Minibinder design against a Lupinus EF-hand protein

The target is an EF-hand domain-containing protein from Lupinus.

Target sequence: MAKFDSKALPSNLPMIEKKIREILRKADKNKDNCLSRDELKKAFKDFGSYWPDLRSYLAMKKADTNRDGHISGEDELDMLVDYILDCKSKHYKF

Starting binder sequence: SRMKEFDAFVASMDEEDRRIARRAMAVAKQYPNMSKEAFEQLISGMSELQQLIARAYVDVLEAENQ

All structures and outcomes here are computed predictions, untested by experiment.

Round 1. Arginine in place of the binder's Gln51, in helix 4, is predicted to preserve affinity for the target. Neither side chain makes a steady contact, so the added charge has no evident partner. The starting design remains the current lead.

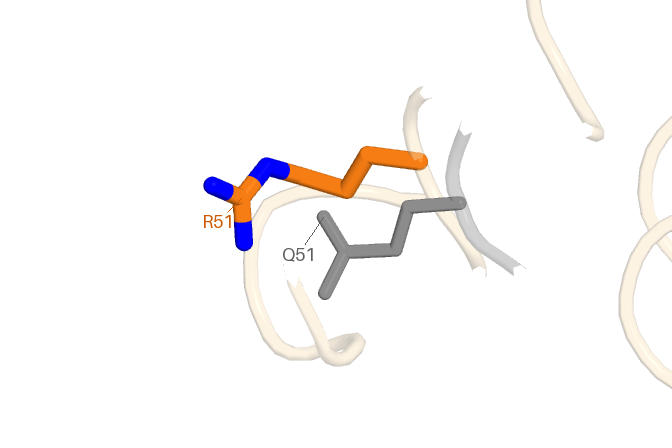
Arginine in place of Gln51, with the old side chain gray and the new one orange; target residues, blue in these close-ups, are too distant to be drawn here. Here and below, any dashes link polar atoms that lie close in one sampled model; only those that persist from model to model count as bonds in the text.

Round 2. Computationally, the binder carrying isoleucine in place of Leu49, glutamate in place of Gln50 and glutamate in place of Leu52 binds less favorably than the current lead. In helix 4, Leu52 rests against the target's Asp53, Leu54 and Tyr57. Glu52 forms a salt bridge with the target's Arg37, but gives up Leu54 and Tyr57 and brings its negative charge close to Asp53, a plausible net cost. The binder's Glu48 also loses Tyr57, while Ile49 adds Leu54 and position 50 stays out of contact. The edits are dropped.

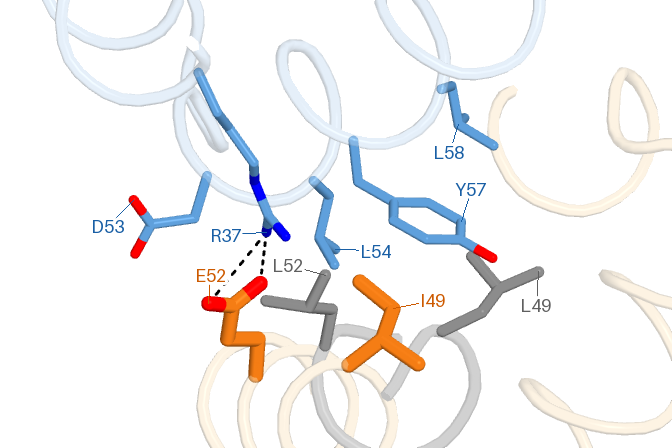
Glutamate in place of Leu52 and isoleucine in place of Leu49, with the target's Arg37, Asp53, Leu54, Tyr57 and Leu58.

Round 3. Phenylalanine in place of Arg2, asparagine in place of Ser12 and tryptophan in place of Glu48 have an unfavorable predicted effect on binding. In helix 1, Phe2 keeps arginine's contacts with the target's Tyr50 and Trp51, and position 12 shifts from the target's His91 to Lys90 and Tyr92. Trp48 lies against the target's Arg37 and Tyr57 but cannot form glutamate's salt bridge. Any of these could contribute, and none is kept.

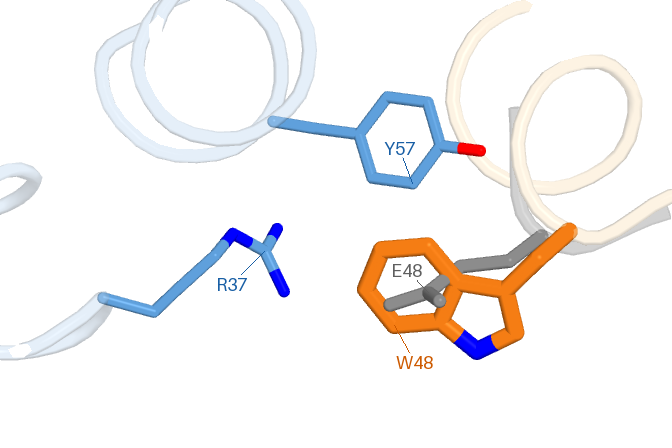
Tryptophan in place of Glu48, with the target's Arg37 and Tyr57.

Round 4. With valine in place of Arg2, alanine in place of Met13 and phenylalanine in place of Ala56, the binder is predicted to grip the target far worse. No reliable bound structure emerges. In the current lead, Arg2 and Ala56 both meet the target's Trp51, and the loop residue Met13 only grazes its Leu58. A phenyl ring may not fit where alanine's methyl group sits, though the shortened side chains could also matter. The set is discarded.

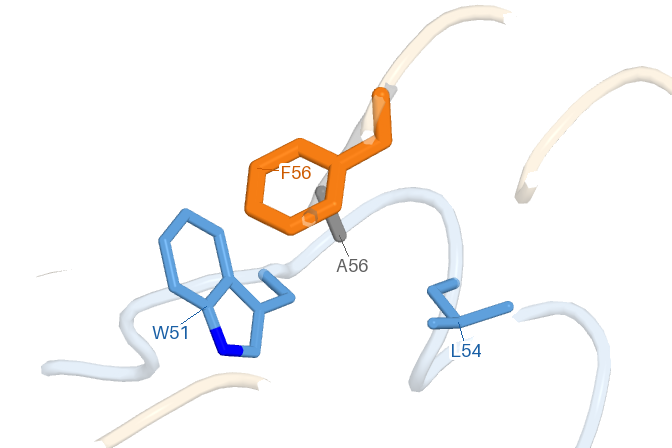
Phenylalanine in place of Ala56, with the target's Trp51 and Leu54.

Round 5. Where phenylalanine stands in place of the binder's Leu49, modelled affinity is preserved. Leucine contacts the target's Tyr57, and the larger ring also reaches Leu54 and Leu58. This nonpolar patch seems to have room for it, but the broader contact brings no clear gain, so Leu49 stays.

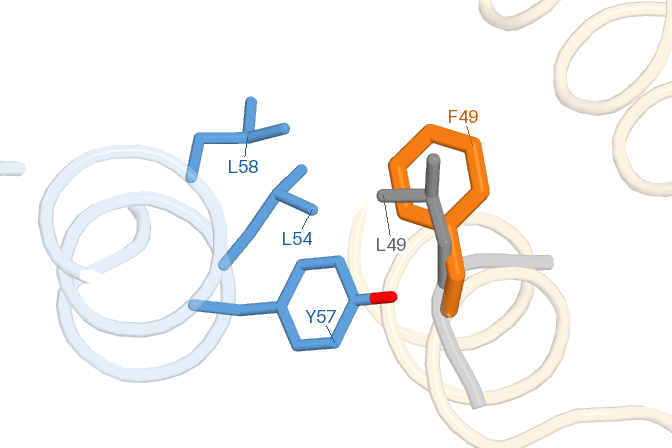
Phenylalanine in place of Leu49, with the target's Leu54, Tyr57 and Leu58.

Round 6. After glutamate is put in place of the binder's Asp14, predicted binding remains comparable. The edit lengthens a loop side chain without changing its charge, and neither version holds a steady contact with the target. The current lead is unchanged.

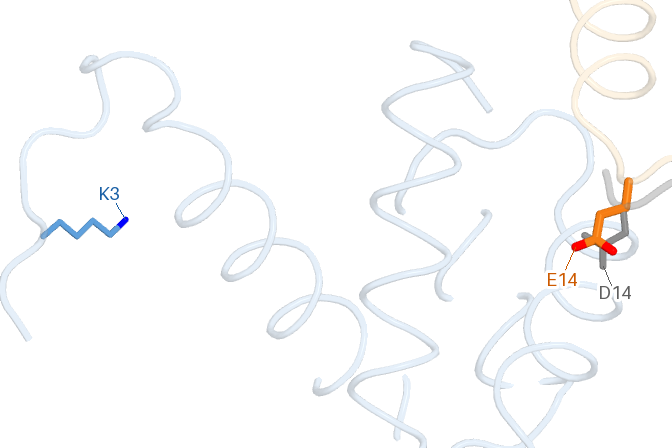
Glutamate in place of Asp14, with the target's Lys3.

Round 7. Isoleucine in place of Arg2, serine in place of Glu5 and aspartate in place of Ile53 are together predicted to reduce affinity sharply. The complex is too uncertain to read new contacts from. In the current lead, Arg2 and Glu5 flank the target's Tyr50, and Ile53 sits against its Leu54. Putting a carboxylate against that leucine is probably costly, but this cannot be separated from the helix 1 changes. None is carried forward.

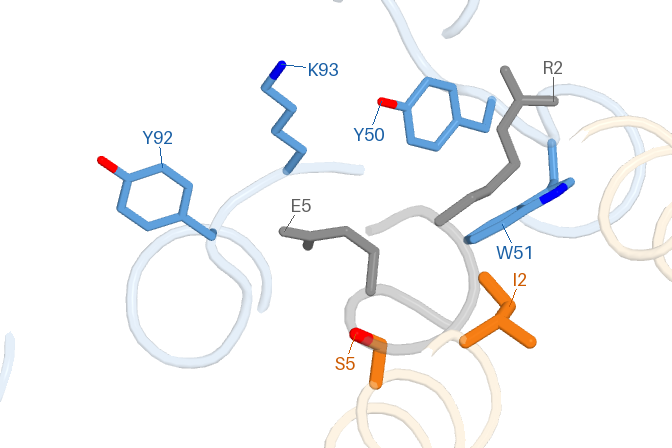
Serine in place of Glu5 and isoleucine in place of Arg2, overlaid on the earlier design's pose, with the target's Tyr50, Trp51, Tyr92 and Lys93.

Round 8. In the computation, the binder carrying isoleucine in place of Glu48, tyrosine in place of Leu52 and tryptophan in place of Ala56 binds much less favorably than the current lead. It finds no dependable placement. The edits remove the charge that pairs with the target's Arg37 and put large rings on successive turns of helix 4, facing the target's Leu54 and Trp51. Crowding is a reasonable guess, and the edits are set aside.

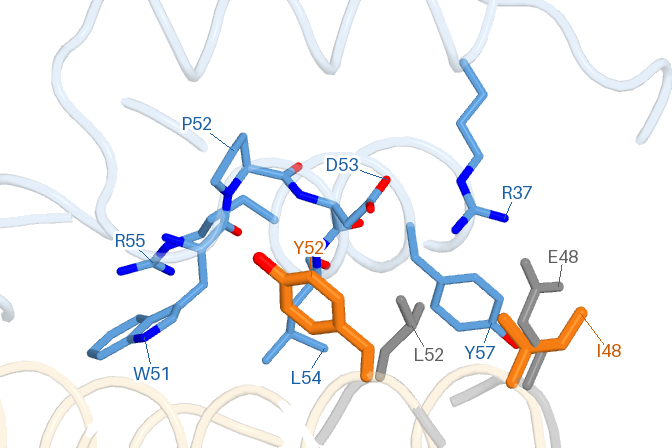
Tyrosine in place of Leu52 and isoleucine in place of Glu48, overlaid on the earlier design's pose, with the target's Arg37, Trp51 through Arg55, and Tyr57.

Round 9. Glutamine in place of the binder's Phe9 has essentially no effect on predicted binding. Phe9 projects from helix 1 against the target's Trp51, Leu54, Arg55 and Leu58. Glutamine loses Trp51 and Leu54 but keeps the others and hydrogen-bonds to Arg55, while the binder's Met13 settles against Leu58. The gains may offset the losses, which suggests that an aromatic ring is not essential here. The edit is not adopted.

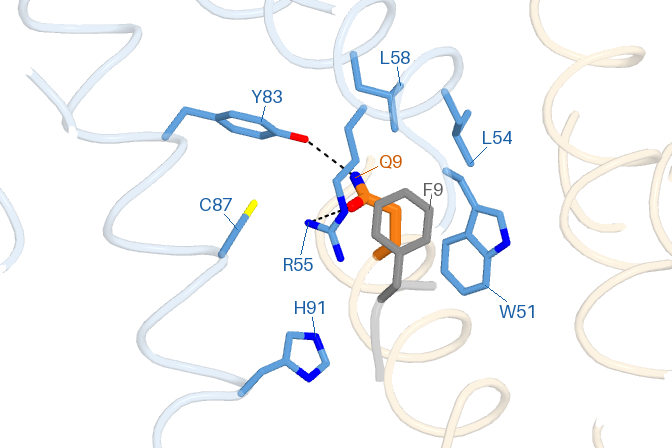
Glutamine in place of Phe9, with target residues including Trp51, Leu54, Arg55 and Leu58.

Round 10. With tyrosine in place of Met13, tryptophan in place of Asp14 and tryptophan in place of Leu49, the binder's modelled grip is far worse. No trustworthy binding arrangement is found. Met13 lies by the target's Leu58 and Leu49 against its Tyr57, while Asp14 has no steady partner. The added bulk may obstruct docking or disturb the binder's loop. Round 5 shows that position 49 accepts a ring, so aromatic character there is an insufficient explanation. The current lead stands.

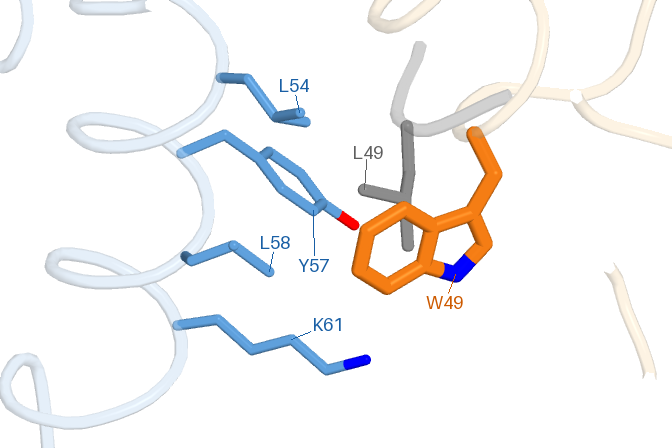
Tryptophan in place of Leu49, with the target's Leu54, Tyr57, Leu58 and Lys61.

Round 11. Where asparagine is in place of Ser12, aspartate in place of Leu52 and leucine in place of Ile53, predicted affinity falls steeply. The binder's position on the target becomes uncertain. Ser12 had touched the target's His91, and both helix 4 residues its Leu54. As in round 2, an acid replaces the leucine beside the target's Asp53, so repulsion and lost nonpolar contact are likely suspects, though unproven. All three edits are dropped.

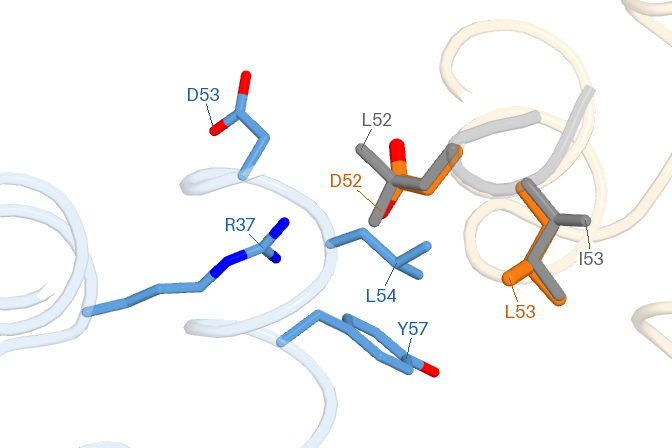
Aspartate in place of Leu52 and leucine in place of Ile53, overlaid on the earlier design's pose, with the target's Arg37, Asp53, Leu54 and Tyr57.

Round 12. After histidine is put in place of the binder's Leu52, computed binding deteriorates. Histidine keeps the target's Tyr57 and hydrogen-bonds to Arg37, but loses Asp53 and Leu54. The binder's Met13 gains contact with the target's Leu58. This single edit shows that position 52 matters, and suggests that leucine's nonpolar fit is worth more than a polar link to Arg37. Leu52 stays.

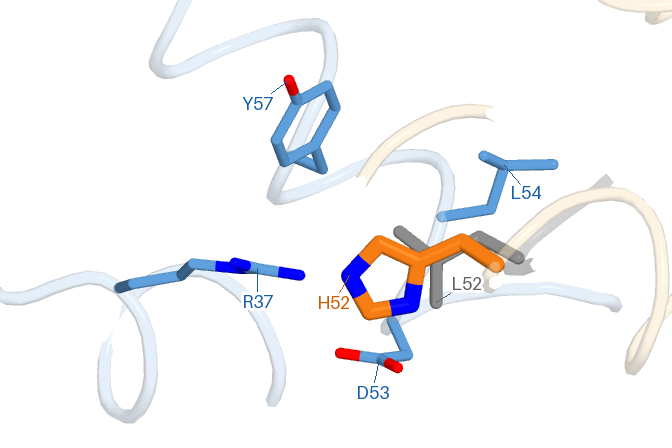
Histidine in place of Leu52, with the target's Arg37, Asp53, Leu54 and Tyr57.

Round 13. Methionine in place of the binder's Phe9 is predicted to enhance affinity for the target. It retains the ring's contacts with the target's Trp51, Leu54, Arg55 and Leu58. Nearby, the binder's Glu5 takes up contact with Trp51 as Arg2 loses it, and Met13 meets Leu58. That last contact also appears in rounds 9 and 12, so it is unlikely to explain the gain alone. Methionine may fit more easily than a rigid ring while keeping the nonpolar contacts that glutamine loses. This design becomes the current lead.

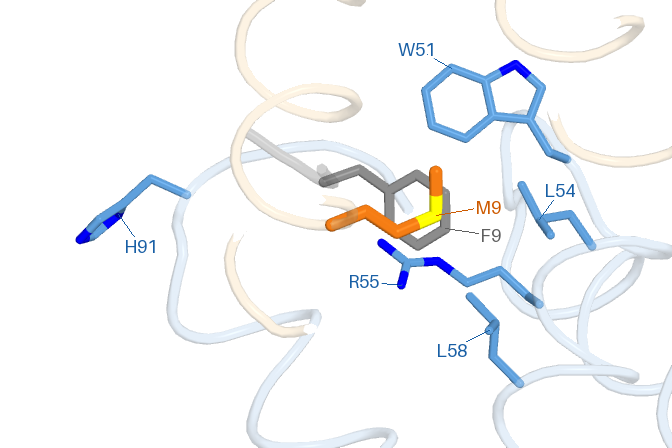
Methionine in place of Phe9, with the target's Trp51, Leu54, Arg55, Leu58 and His91.

Round 14. Computationally, the binder carrying leucine in place of Arg2, tyrosine in place of Phe6 and tyrosine in place of Leu49 compares unfavorably with the current lead. Leu2 adds the target's Trp51 to its Tyr50 contact, Tyr6 stays on Trp51, and Tyr49 spreads from Tyr57 onto Leu54 and Leu58. The binder's Glu5 trades Trp51 for a hydrogen bond to the target's Tyr92 backbone, while Glu48 leaves Tyr57 and approaches the like-charged Asp53. That repulsion, or hydroxyl groups in nonpolar surroundings, may outweigh the new contacts. The edits are not kept.

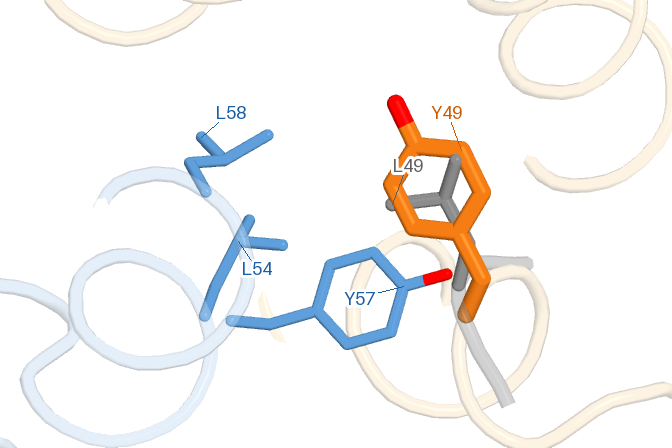
Tyrosine in place of Leu49, with the target's Leu54, Tyr57 and Leu58.

Round 15. Phenylalanine in place of the binder's Glu48 is neutral for predicted binding. The salt bridge to the target's Arg37 disappears, but the ring lies against both Arg37 and Tyr57, which may compensate. The binder's Arg2 regains the target's Trp51, and Glu5 exchanges it for a hydrogen bond to the Tyr92 backbone. The salt bridge thus looks replaceable, and its loss alone is a weak explanation for rounds 3 and 8. The current lead keeps Glu48.

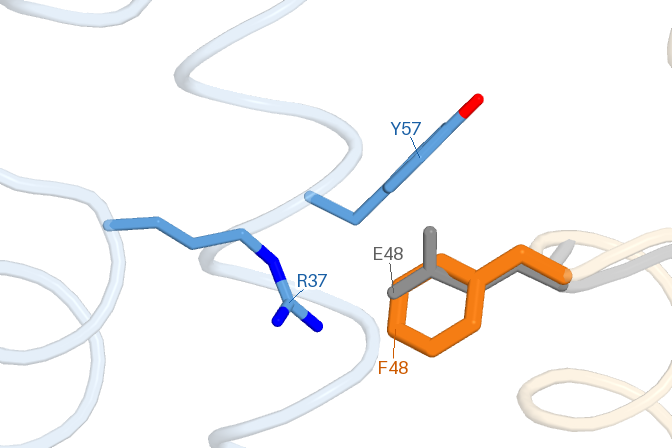
Phenylalanine in place of Glu48, with the target's Arg37 and Tyr57.

Round 16. With aspartate in place of Glu5, valine in place of Ile53 and aspartate in place of Ala56, the binder is predicted to grip the target better. In the current lead, Glu5 touches the target's Tyr50, Trp51 and Lys93 and forms a salt bridge with Arg55. The shorter Asp5 keeps Trp51, gives up that bridge, and hydrogen-bonds to the Lys93 backbone, while its own backbone bonds to His91. Val53 stays on the target's Leu54, and Asp56 on Trp51. The binder's Arg2 gains Trp51 and Phe6 gains Leu54, though Asp59 loses a hydrogen bond to Trp51. Anchoring the target's terminal loop may help, but no edit is isolated. All three enter the new current lead.

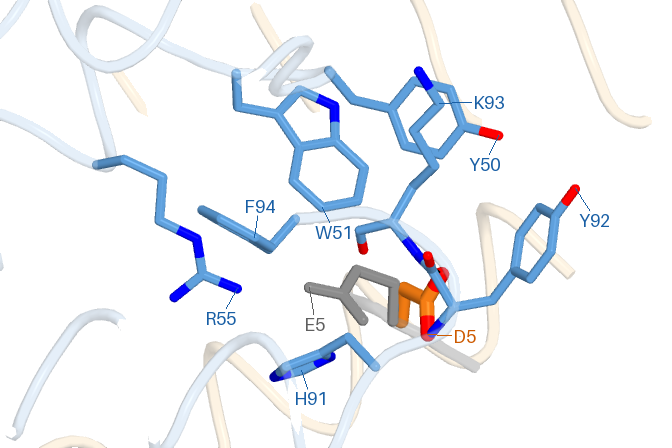
Aspartate in place of Glu5, with the target's Tyr50, Trp51, Arg55 and His91 through Phe94.

Round 17. Where methionine is in place of Asp5, arginine in place of Lys36 and alanine in place of Asp56, modelled affinity slips. Met5 lies against the target's Tyr50, Trp51 and Tyr92, but the hydrogen bonds to His91 and Lys93 are gone, and the binder's Phe6 loses Leu54. Ala56 still touches Trp51, and position 36, in helix 3, has no steady contact either way. The result fits a role for Asp5, Asp56 or both. The current lead is retained.

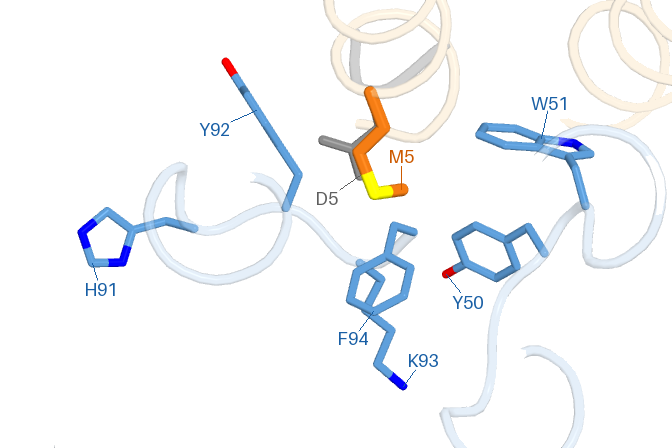
Methionine in place of Asp5, with the target's Tyr50, Trp51 and His91 through Phe94.

The best design comes from round 16 and differs from the start by Asp5, Met9, Val53 and Asp56. It is predicted to bind far better than the starting design, and its interface is modelled with confidence.

Final binder sequence: SRMKDFDAMVASMDEEDRRIARRAMAVAKQYPNMSKEAFEQLISGMSELQQLVARDYVDVLEAENQ

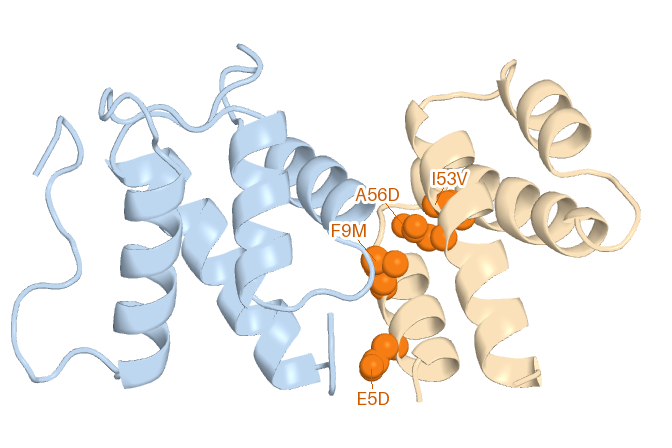
The whole final complex, with the target pale blue, the binder pale orange and the side chains that differ from the start as orange spheres.

The predictions favor a close, largely nonpolar fit around the target's Trp51, Leu54, Tyr57 and Leu58. The binder surrounds Trp51 with Arg2, Asp5, Phe6, Met9, Asp56 and Val60, covers Leu54 with Phe6, Met9, Leu52 and Val53, and meets Tyr57 with Glu48, Leu49 and Leu52. Single edits give the firmest preferences: flexible, nonpolar methionine over phenylalanine at position 9, and leucine over histidine at 52. Aspartate at 5, bonding to the target's terminal loop, is favored as part of a set with valine at 53 and aspartate at 56.

At the edges, the binder's Asp17 pairs with the target's Lys61, a contact never varied, and Glu48 with Arg37. Positions 48 and 49 each accept phenylalanine without predicted gain, and the edits at 14 and 51 make little difference. The predictions argue against polar or acidic replacements for Leu52, next to the target's Asp53. More tentatively, since the evidence comes from combined edits, they disfavor large rings at 56, an acid at 53 and several bulky additions at once.